Side-chain choices in a minibinder for the repressor Rex

The binder covers a mostly helical surface of Rex, a redox-sensing transcriptional repressor from Gemmatimonadota. The surface includes an arginine-rich helix, a stretch of nonpolar side chains near the C-terminus, and an aromatic patch beside a short strand.

Target sequence: MARKISDSTVRRLSRYLRRLRNLDRQEVKVVSSRELAESTGTTAAQVRKDLSHFGSFGKRGHGYAVPELRVRLEEILGLTRRWRVAVLGVGKIGSALLGYGFFAQRGFDVVAAFDSDRTKIGWELSGVRVQPLSELEPTFVDREISIAIIATPVEAAQEVATRAVRAGARAILNFAPIKLHLSPDVAVREMDVTLELEGLCYMVTAAGSAAEDIE

The starting design is a minibinder of 64 residues in two helices: SEREERERRFKEAGELYMSGFDKIDEAYFILSKGNVSERDRRKAARLVKTAARLIAKADAILSQ

Co-folded model of the target and the binder:
Amino acid sequence: MARKISDSTVRRLSRYLRRLRNLDRQEVKVVSSRELAESTGTTAAQVRKDLSHFGSFGKRGHGYAVPELRVRLEEILGLTRRWRVAVLGVGKIGSALLGYGFFAQRGFDVVAAFDSDRTKIGWELSGVRVQPLSELEPTFVDREISIAIIATPVEAAQEVATRAVRAGARAILNFAPIKLHLSPDVAVREMDVTLELEGLCYMVTAAGSAAEDIE
Amino acid sequence: SEREERERRFKEAGELYMSGFDKIDEAYFILSKGNVSERDRRKAARLVKTAARLIAKADAILSQ
């Protein structure tokens, strides 16, 4: 049975890839495990361990070939294809995500947006027209949408997420402050910003003395 | 135009949110190391404060 890699490993690989893409654009040809570790908040040993799962990429003292490693990590992370994304709910978070043009640079095409509010139907943001929720299912099928971002009010989140999954979504990024109940085959990521900040504040406090840098 | 101003406002807010999220992620990775130095703690604390400010600014833009 093939060994599954952990979520934390996937997150580290994703950070390595971001760094490698930057280095490749700068025409840097080689990067050491130490350099990669420093730019991604980990250790050289962890970098070597993570990459050893996928073959032999570097030699002691010689580093990694940047273009080759970048392409390999893209393959491992499934980023050799473009991922088509829909935004469900064009409220505060949803409109900001639609206005943000950075997804395309990261391999994600936002190709649809939906809202039930008639005053928002027909809005166009970053080349995406807001559609009524009645068009959700045929649009997901027609545009082969596999990722849905849930940015609806909390009371609508479960219903629209369920509809998106039934229409073909395999990944959900949920900004609504509710835990979704979906098939275990669907990848779900919860994005509760307040809980993330509170958790980080605790980790800073628990790890040592009071921070002197207060701003 | 009204459409152009709305798109500019949403784009700015989106950039602020994503910058804030990136700083949250960076702070998390720093603090999740097995041996967190005092310098690392100070850096993470600054990232957390900056993330909160960026997110609050994005929220303020979108509340106008």

All structures and binding effects described here come from computation, not from measurement. Each step makes one or two substitutions in the current lead, the best design up to that point.

1. What happens when the starting design takes A52->L and D59->L, both in its second helix? Prediction: Computed affinity falls steeply. Binder A52 only grazes target L197, as D59 does target K92, and the variant cannot be placed reliably on Rex. Crowding at position 52 or loss of the charge at 59 could be responsible, but the two cannot be separated. The starting design remains the current lead.

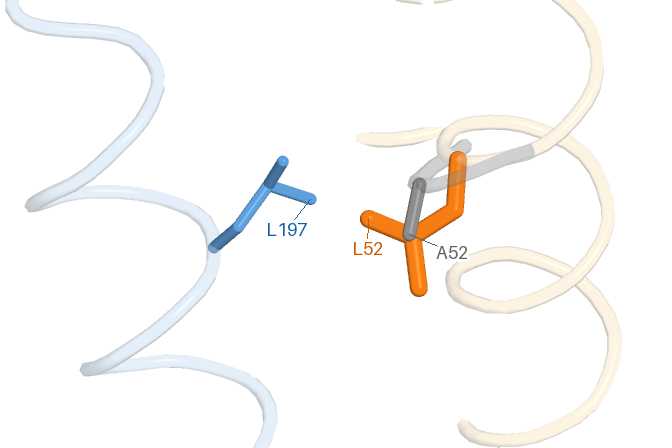
Binder substitution A52->L beside target L197, with the old side chain in gray, the new one in orange and the target in blue. Only one of the repeated predictions is pictured each time, with dashes for its possible hydrogen bonds; the description keeps to bonds found in a majority of the models.

2. How does the binder fare with Y17->F in the first helix and E38->V in the second? Prediction: It is a poorer predicted binder, and neither substitution is kept. Binder Y17 rests on target I93 and A96, while binder E38 has no lasting partner. The variant's modelled placement is uncertain, so contacts cannot show whether the lost hydroxyl or the new valine matters more.

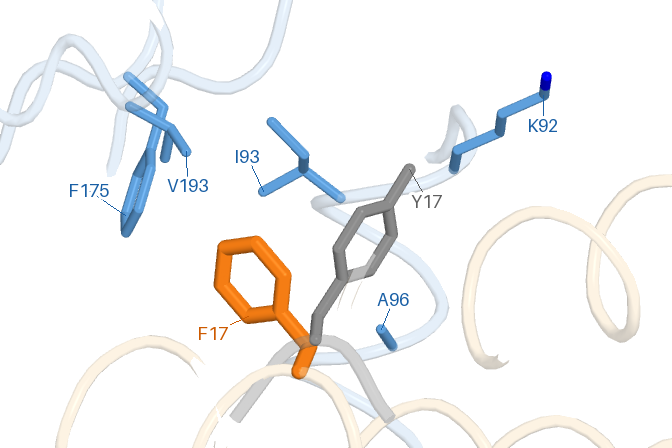
Y17->F with target K92, I93, A96, F175 and V193.

3. What is the effect of I24->M in the first helix? Prediction: The substitution is computed to be favorable and enters the current lead. Methionine keeps isoleucine's contacts with target L197 and L200 and also reaches E196. Its longer, unbranched chain probably follows this helix surface more easily. Elsewhere, binder E15 gains contact with target F102, and binder E38 comes near the like-charged target E212.

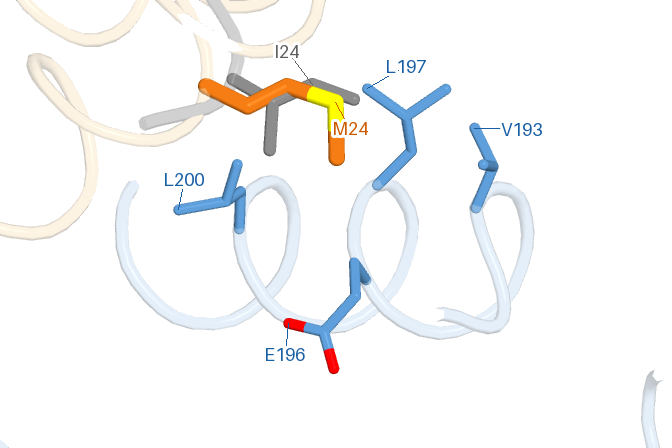
I24->M with target V193, E196, L197 and L200.

4. What does E26->W, in the first helix, do? Prediction: It is computed to be tolerated, with no clear gain, and is not carried forward. Glutamate lies against target R15, whereas tryptophan lies against target T40. The new packing may simply offset the removal of an acid from beside an arginine.

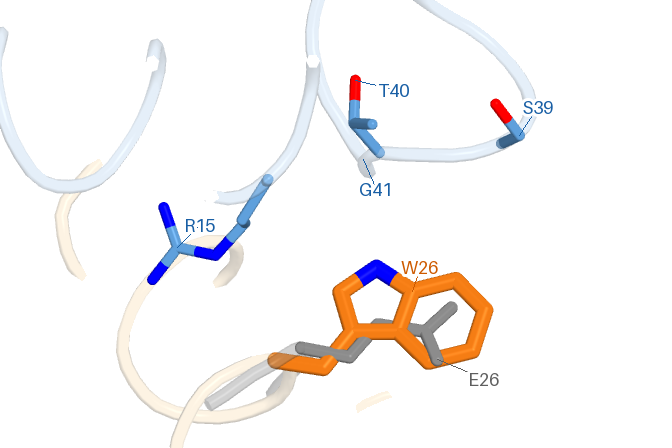
E26->W with target R15, S39, T40 and G41.

5. What follows from G14->Y, midway along the first helix? Prediction: Modelled affinity falls, so glycine stays. Binder G14 makes only slight contact with target A96 and Y100, while tyrosine presses against both and against L97. However, binder K11 loses target G99, and binder E15 loses target F102. The ring may wedge the surfaces apart, making its own contacts at the expense of its neighbors'.

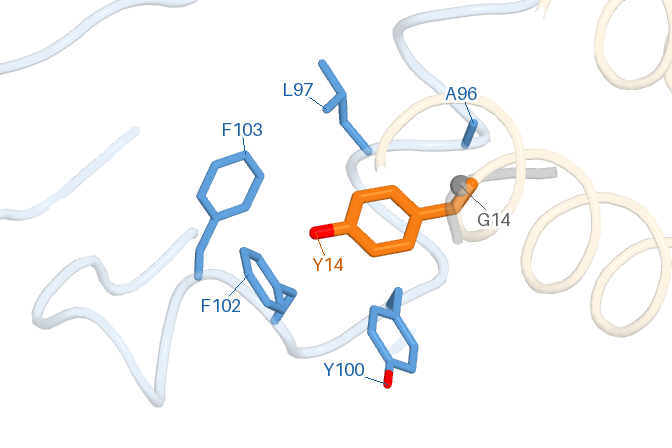
G14->Y with target A96, L97, Y100, F102 and F103.

6. How does V48->Y, in the second helix, compare with the current lead? Prediction: It is computed to be highly unfavorable and is dropped. Valine sits against target L200, and with tyrosine no dependable bound arrangement emerges. A plausible reading is that this nonpolar space has too little room for a large ring with a polar tip.

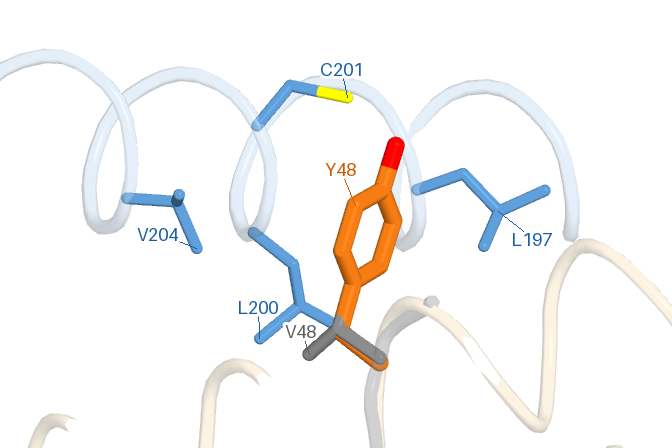
V48->Y with target L197, L200, C201 and V204.

7. What comes of reversing a charge early in the first helix with E7->K? Prediction: Expected affinity is about level, and the current lead is unchanged. Either side chain only brushes target E124 and L125, which may be why the sign of the charge matters little. Target F102 meanwhile trades its contact with binder E15 for one with binder M18.

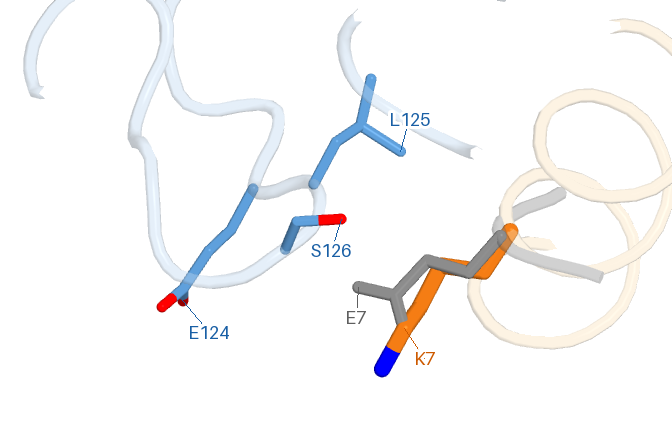
E7->K with target E124, L125 and S126.

8. What do E7->Q and E26->F do together in the first helix? Prediction: The pair is predicted to be advantageous, and both are carried forward. Where glutamate made only glancing contact, Q7 lies against target L125 and hydrogen-bonds to the backbones of G99 and S126 and to the S126 side chain. Binder position 26, formerly against target R15, now rests its ring on target T40 and G41. Binder D22 also gains a salt bridge to target R15, and binder R6 reaches target L125. An amide suits exposed backbone groups and a flat ring can lie close over glycine, so either substitution could supply the gain.

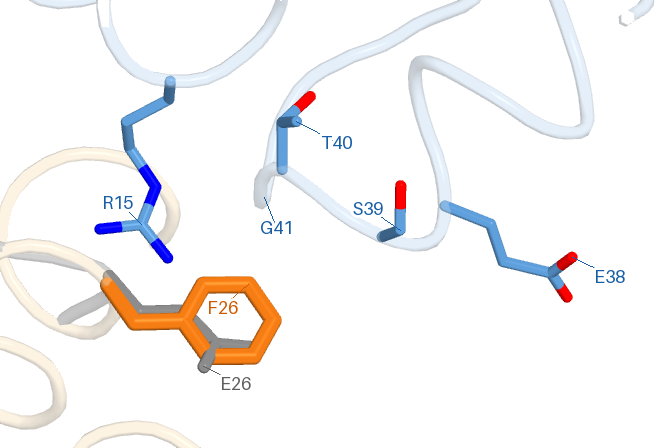
E26->F with target R15, E38, S39, T40 and G41.

9. How does the design respond to A13->E in the first helix? Prediction: It becomes a much poorer predicted binder, and alanine is retained. Binder A13 lightly touches target A96, and glutamate skims target K92, S95 and A96 without forming a salt bridge. The contacts alone do not explain so large a loss, though a carboxylate partly shielded from water without a partner could be costly.

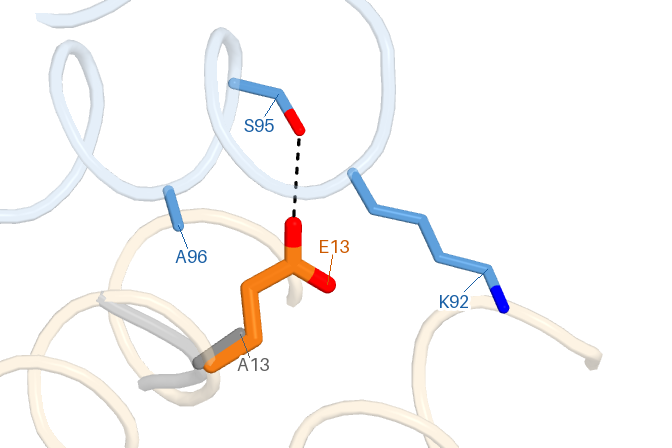
A13->E with target K92, S95 and A96.

10. How does it respond to A13->R at the same position? Prediction: Computed affinity hardly moves, and alanine again stays. Arginine goes beyond alanine's light touch, lying along target K92 and A96 and hydrogen-bonding to S95. Binder D59 gains a backbone hydrogen bond with target K92, while binder L62 and S63 lose their contacts with it, so gains and losses may cancel. Since arginine fits, glutamate's penalty probably reflects charge more than size.

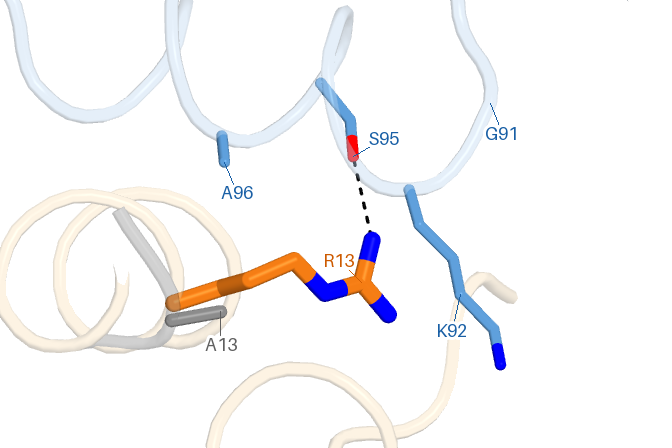
A13->R with target G91, K92, S95 and A96.

11. What results from F29->L, late in the first helix, with L62->A, near the end of the second? Prediction: Modelled affinity rises, and both join the current lead. Like phenylalanine, L29 contacts target R11, R12 and R15, but it exchanges G41 for S8. Binder A62 still touches target K92, which now forms a salt bridge with binder D59. The backbone of target G41 hydrogen-bonds to binder K33 in place of I30, and binder F10 adds target A96. The smaller side chains may let their neighbors settle, although neither can be credited alone.

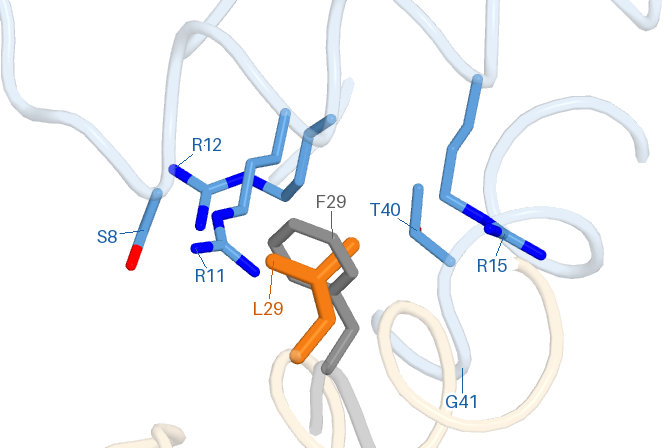
F29->L with target S8, R11, R12, R15, T40 and G41.

12. Where do R6->F and M18->I, both in the first helix, leave the design? Prediction: The pair is computed to be unfavorable and is set aside. Each position keeps its target partners, W123 and L125 for position 6 and Y100 and F103 for position 18. The differences lie nearby: binder Q7 loses hydrogen bonds to the target G99 backbone and S126 side chain while gaining one to the E124 backbone, and binder F10 leaves target W123. That rearrangement may account for the loss.

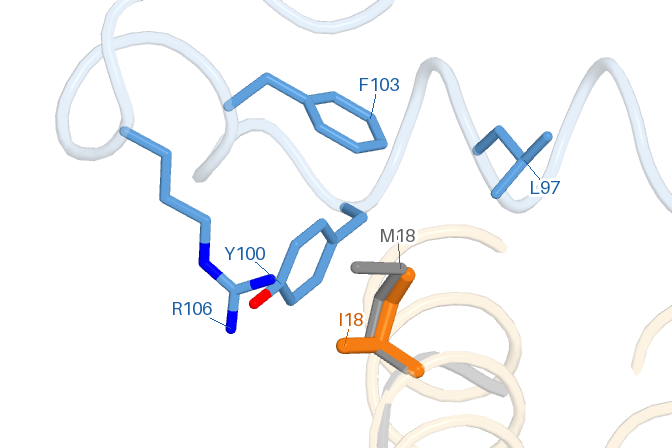
M18->I with target L97, Y100, F103 and R106.

13. What if the first helix carries R6->S and K11->I? Prediction: Expected affinity falls sharply, and the current lead stands. Serine has no steady contact where arginine covered target W123 and L125, and position 11 shifts from target F102 to G99. Binder R3 loses its salt bridge to target E124, and binder Q7 its bond to target G99. Serine may be too short and branched isoleucine awkward against the target backbone, but their shares are unknown.

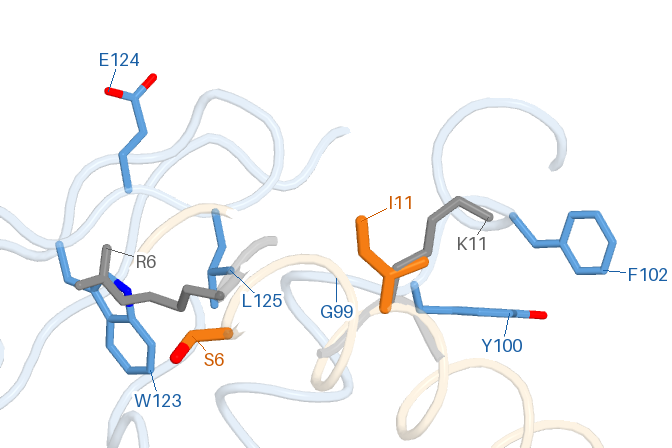
K11->I and R6->S with target G99, F102, W123, E124 and L125.

14. What if those positions take R6->F and K11->R? Prediction: This is a poorer predicted binder than the current lead, and it is not kept. Binder F6 still covers target W123 and L125, while the new arginine contacts target G99 instead of F102. Binder Q7 and F10 change partners just as in step 12. The recurrence suggests that the shared F6 disturbs its neighbors, though it is not tested alone.

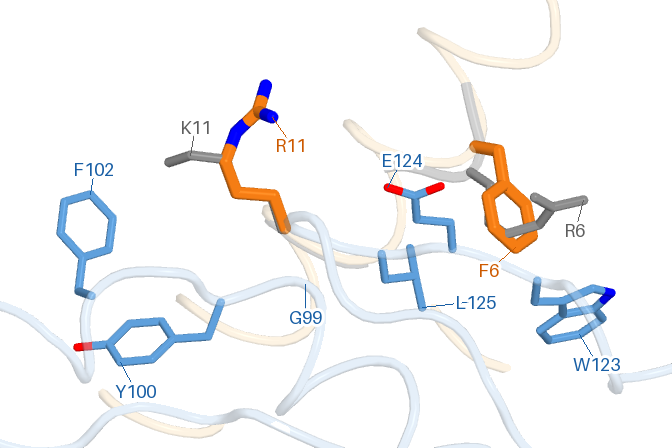
R6->F and K11->R with target G99, F102, W123, E124 and L125.

15. How do Y28->F and L31->F, toward the end of the first helix, affect the design? Prediction: They are computed to be tolerated, with little net change, and are not adopted. Binder F28 keeps tyrosine's contact with target R11 but loses L200 and M203. Binder F31 covers target M203 and V204 as leucine does. Binder A27 picks up target L200, perhaps making up for the packing lost at position 28.

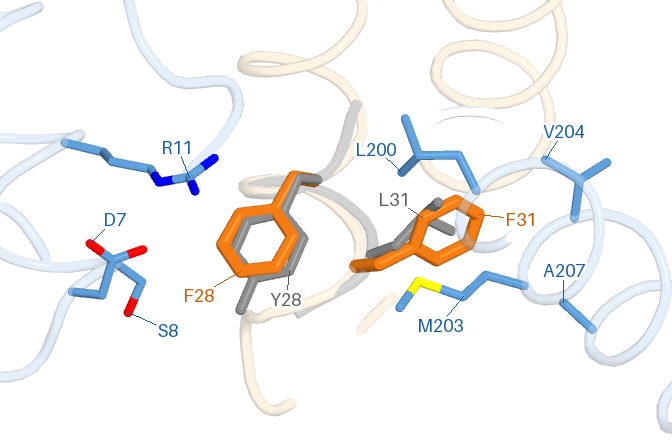
Y28->F and L31->F with target R11, L200, M203 and V204.

16. What is the outcome of the adjacent first-helix substitutions D25->Y and F26->Q? Prediction: They are predicted to be severely damaging and are discarded. Binder D25 forms salt bridges with target R11 and R15, whereas tyrosine scarcely reaches R15. Binder F26 spans target R15, S39, T40 and G41, whereas glutamine finds no steady partner. The bridge from binder D22 to target R15 also disappears. Losing charge pairing and packing together probably explains the size of the drop.

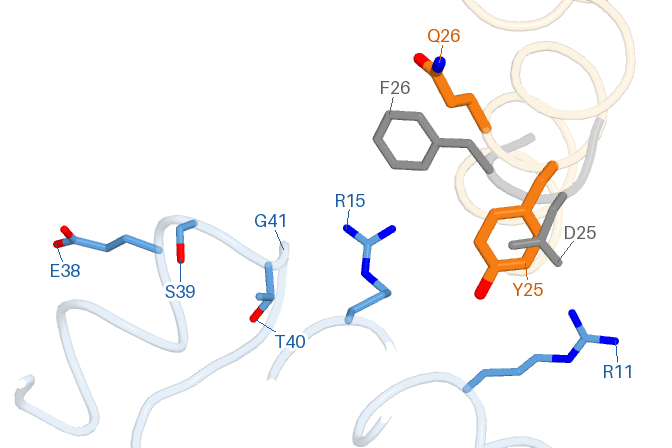
F26->Q and D25->Y with target R11, R15, S39, T40 and G41.

17. What happens with K11->I in the first helix and S63->Y at the end of the second? Prediction: Computed affinity falls far below that of the current lead, which is retained. Binder S63 only grazes target K92, while tyrosine reaches target W123. Binder I11 again contacts target G99 in place of F102. As in step 13, binder R3 loses its bridge to target E124 and binder Q7 its bond to target G99. This implicates the shared isoleucine without clearing the tyrosine.

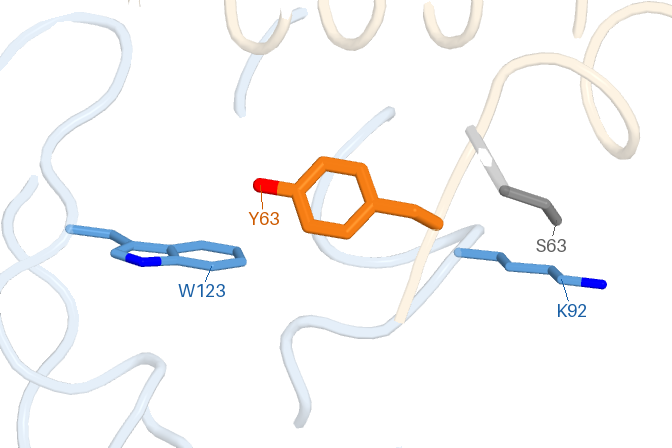
S63->Y with target K92 and W123.

18. What does K11->S in the first helix do alongside V48->I in the second? Prediction: The pair is computed to be roughly neutral, and the current lead is unchanged. Serine gives up lysine's contact with target F102 but hydrogen-bonds to the G99 backbone, so losing F102 need not be costly in itself. Isoleucine keeps valine's contact with target L200, though binder A45 loses target V204. Position 48 appears to accept a small aliphatic extension.

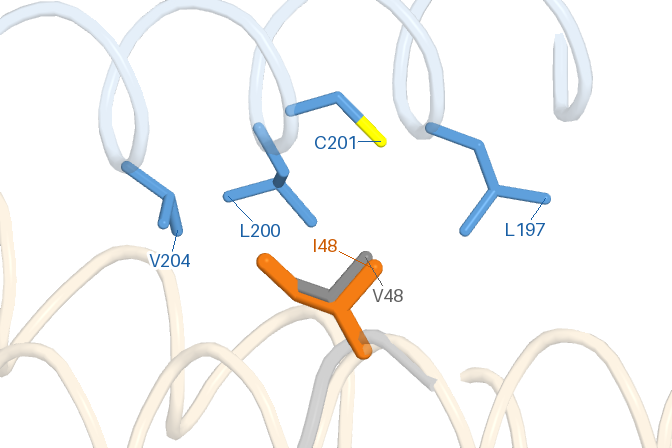
V48->I with target L197, L200, C201 and V204.

The best design of the series is the one from step 11, a far better predicted binder than the start. It carries E7->Q, I24->M, E26->F, F29->L and L62->A.

Final sequence: SEREERQRRFKEAGELYMSGFDKMDFAYLILSKGNVSERDRRKAARLVKTAARLIAKADAIASQ

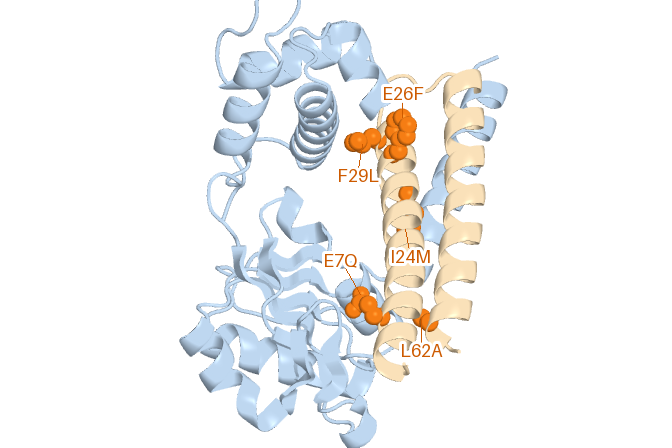
The whole final complex, with the target in pale blue, the binder in pale orange and the side chains that differ from the start as orange spheres.

The predictions favor a binder whose first helix carries most of the interface. At the target's arginine-rich helix, they favor acids at binder positions 22 and 25, with phenylalanine at 26 and leucine at 29 packing nearby. Along the target's largely nonpolar stretch from V193 to V204, they favor flexible methionine at binder position 24, the one gain traced to a single substitution. It is supported by nonpolar or aromatic residues at 21, 28, 31 and 55 and a compact aliphatic one at 48.

Around the target's aromatic patch and strand, the favored binder has arginines at 3 and 6, a hydrogen-bonding glutamine at 7, and packing from F10, Y17 and M18. An acid at binder position 59 and alanine at 62 meet target K92.

The predictions argue against tyrosine at binder positions 14 and 48 and glutamate at 13. With less certainty, because the substitutions come in pairs, they also disfavor isoleucine at 11, phenylalanine or serine at 6, leucines at 52 and 59 together, Y17->F with E38->V, and the joint loss of D25 and F26. A side chain that adds contacts of its own can still lower predicted affinity, so the favored designs also preserve the salt bridges, hydrogen bonds and packing around it.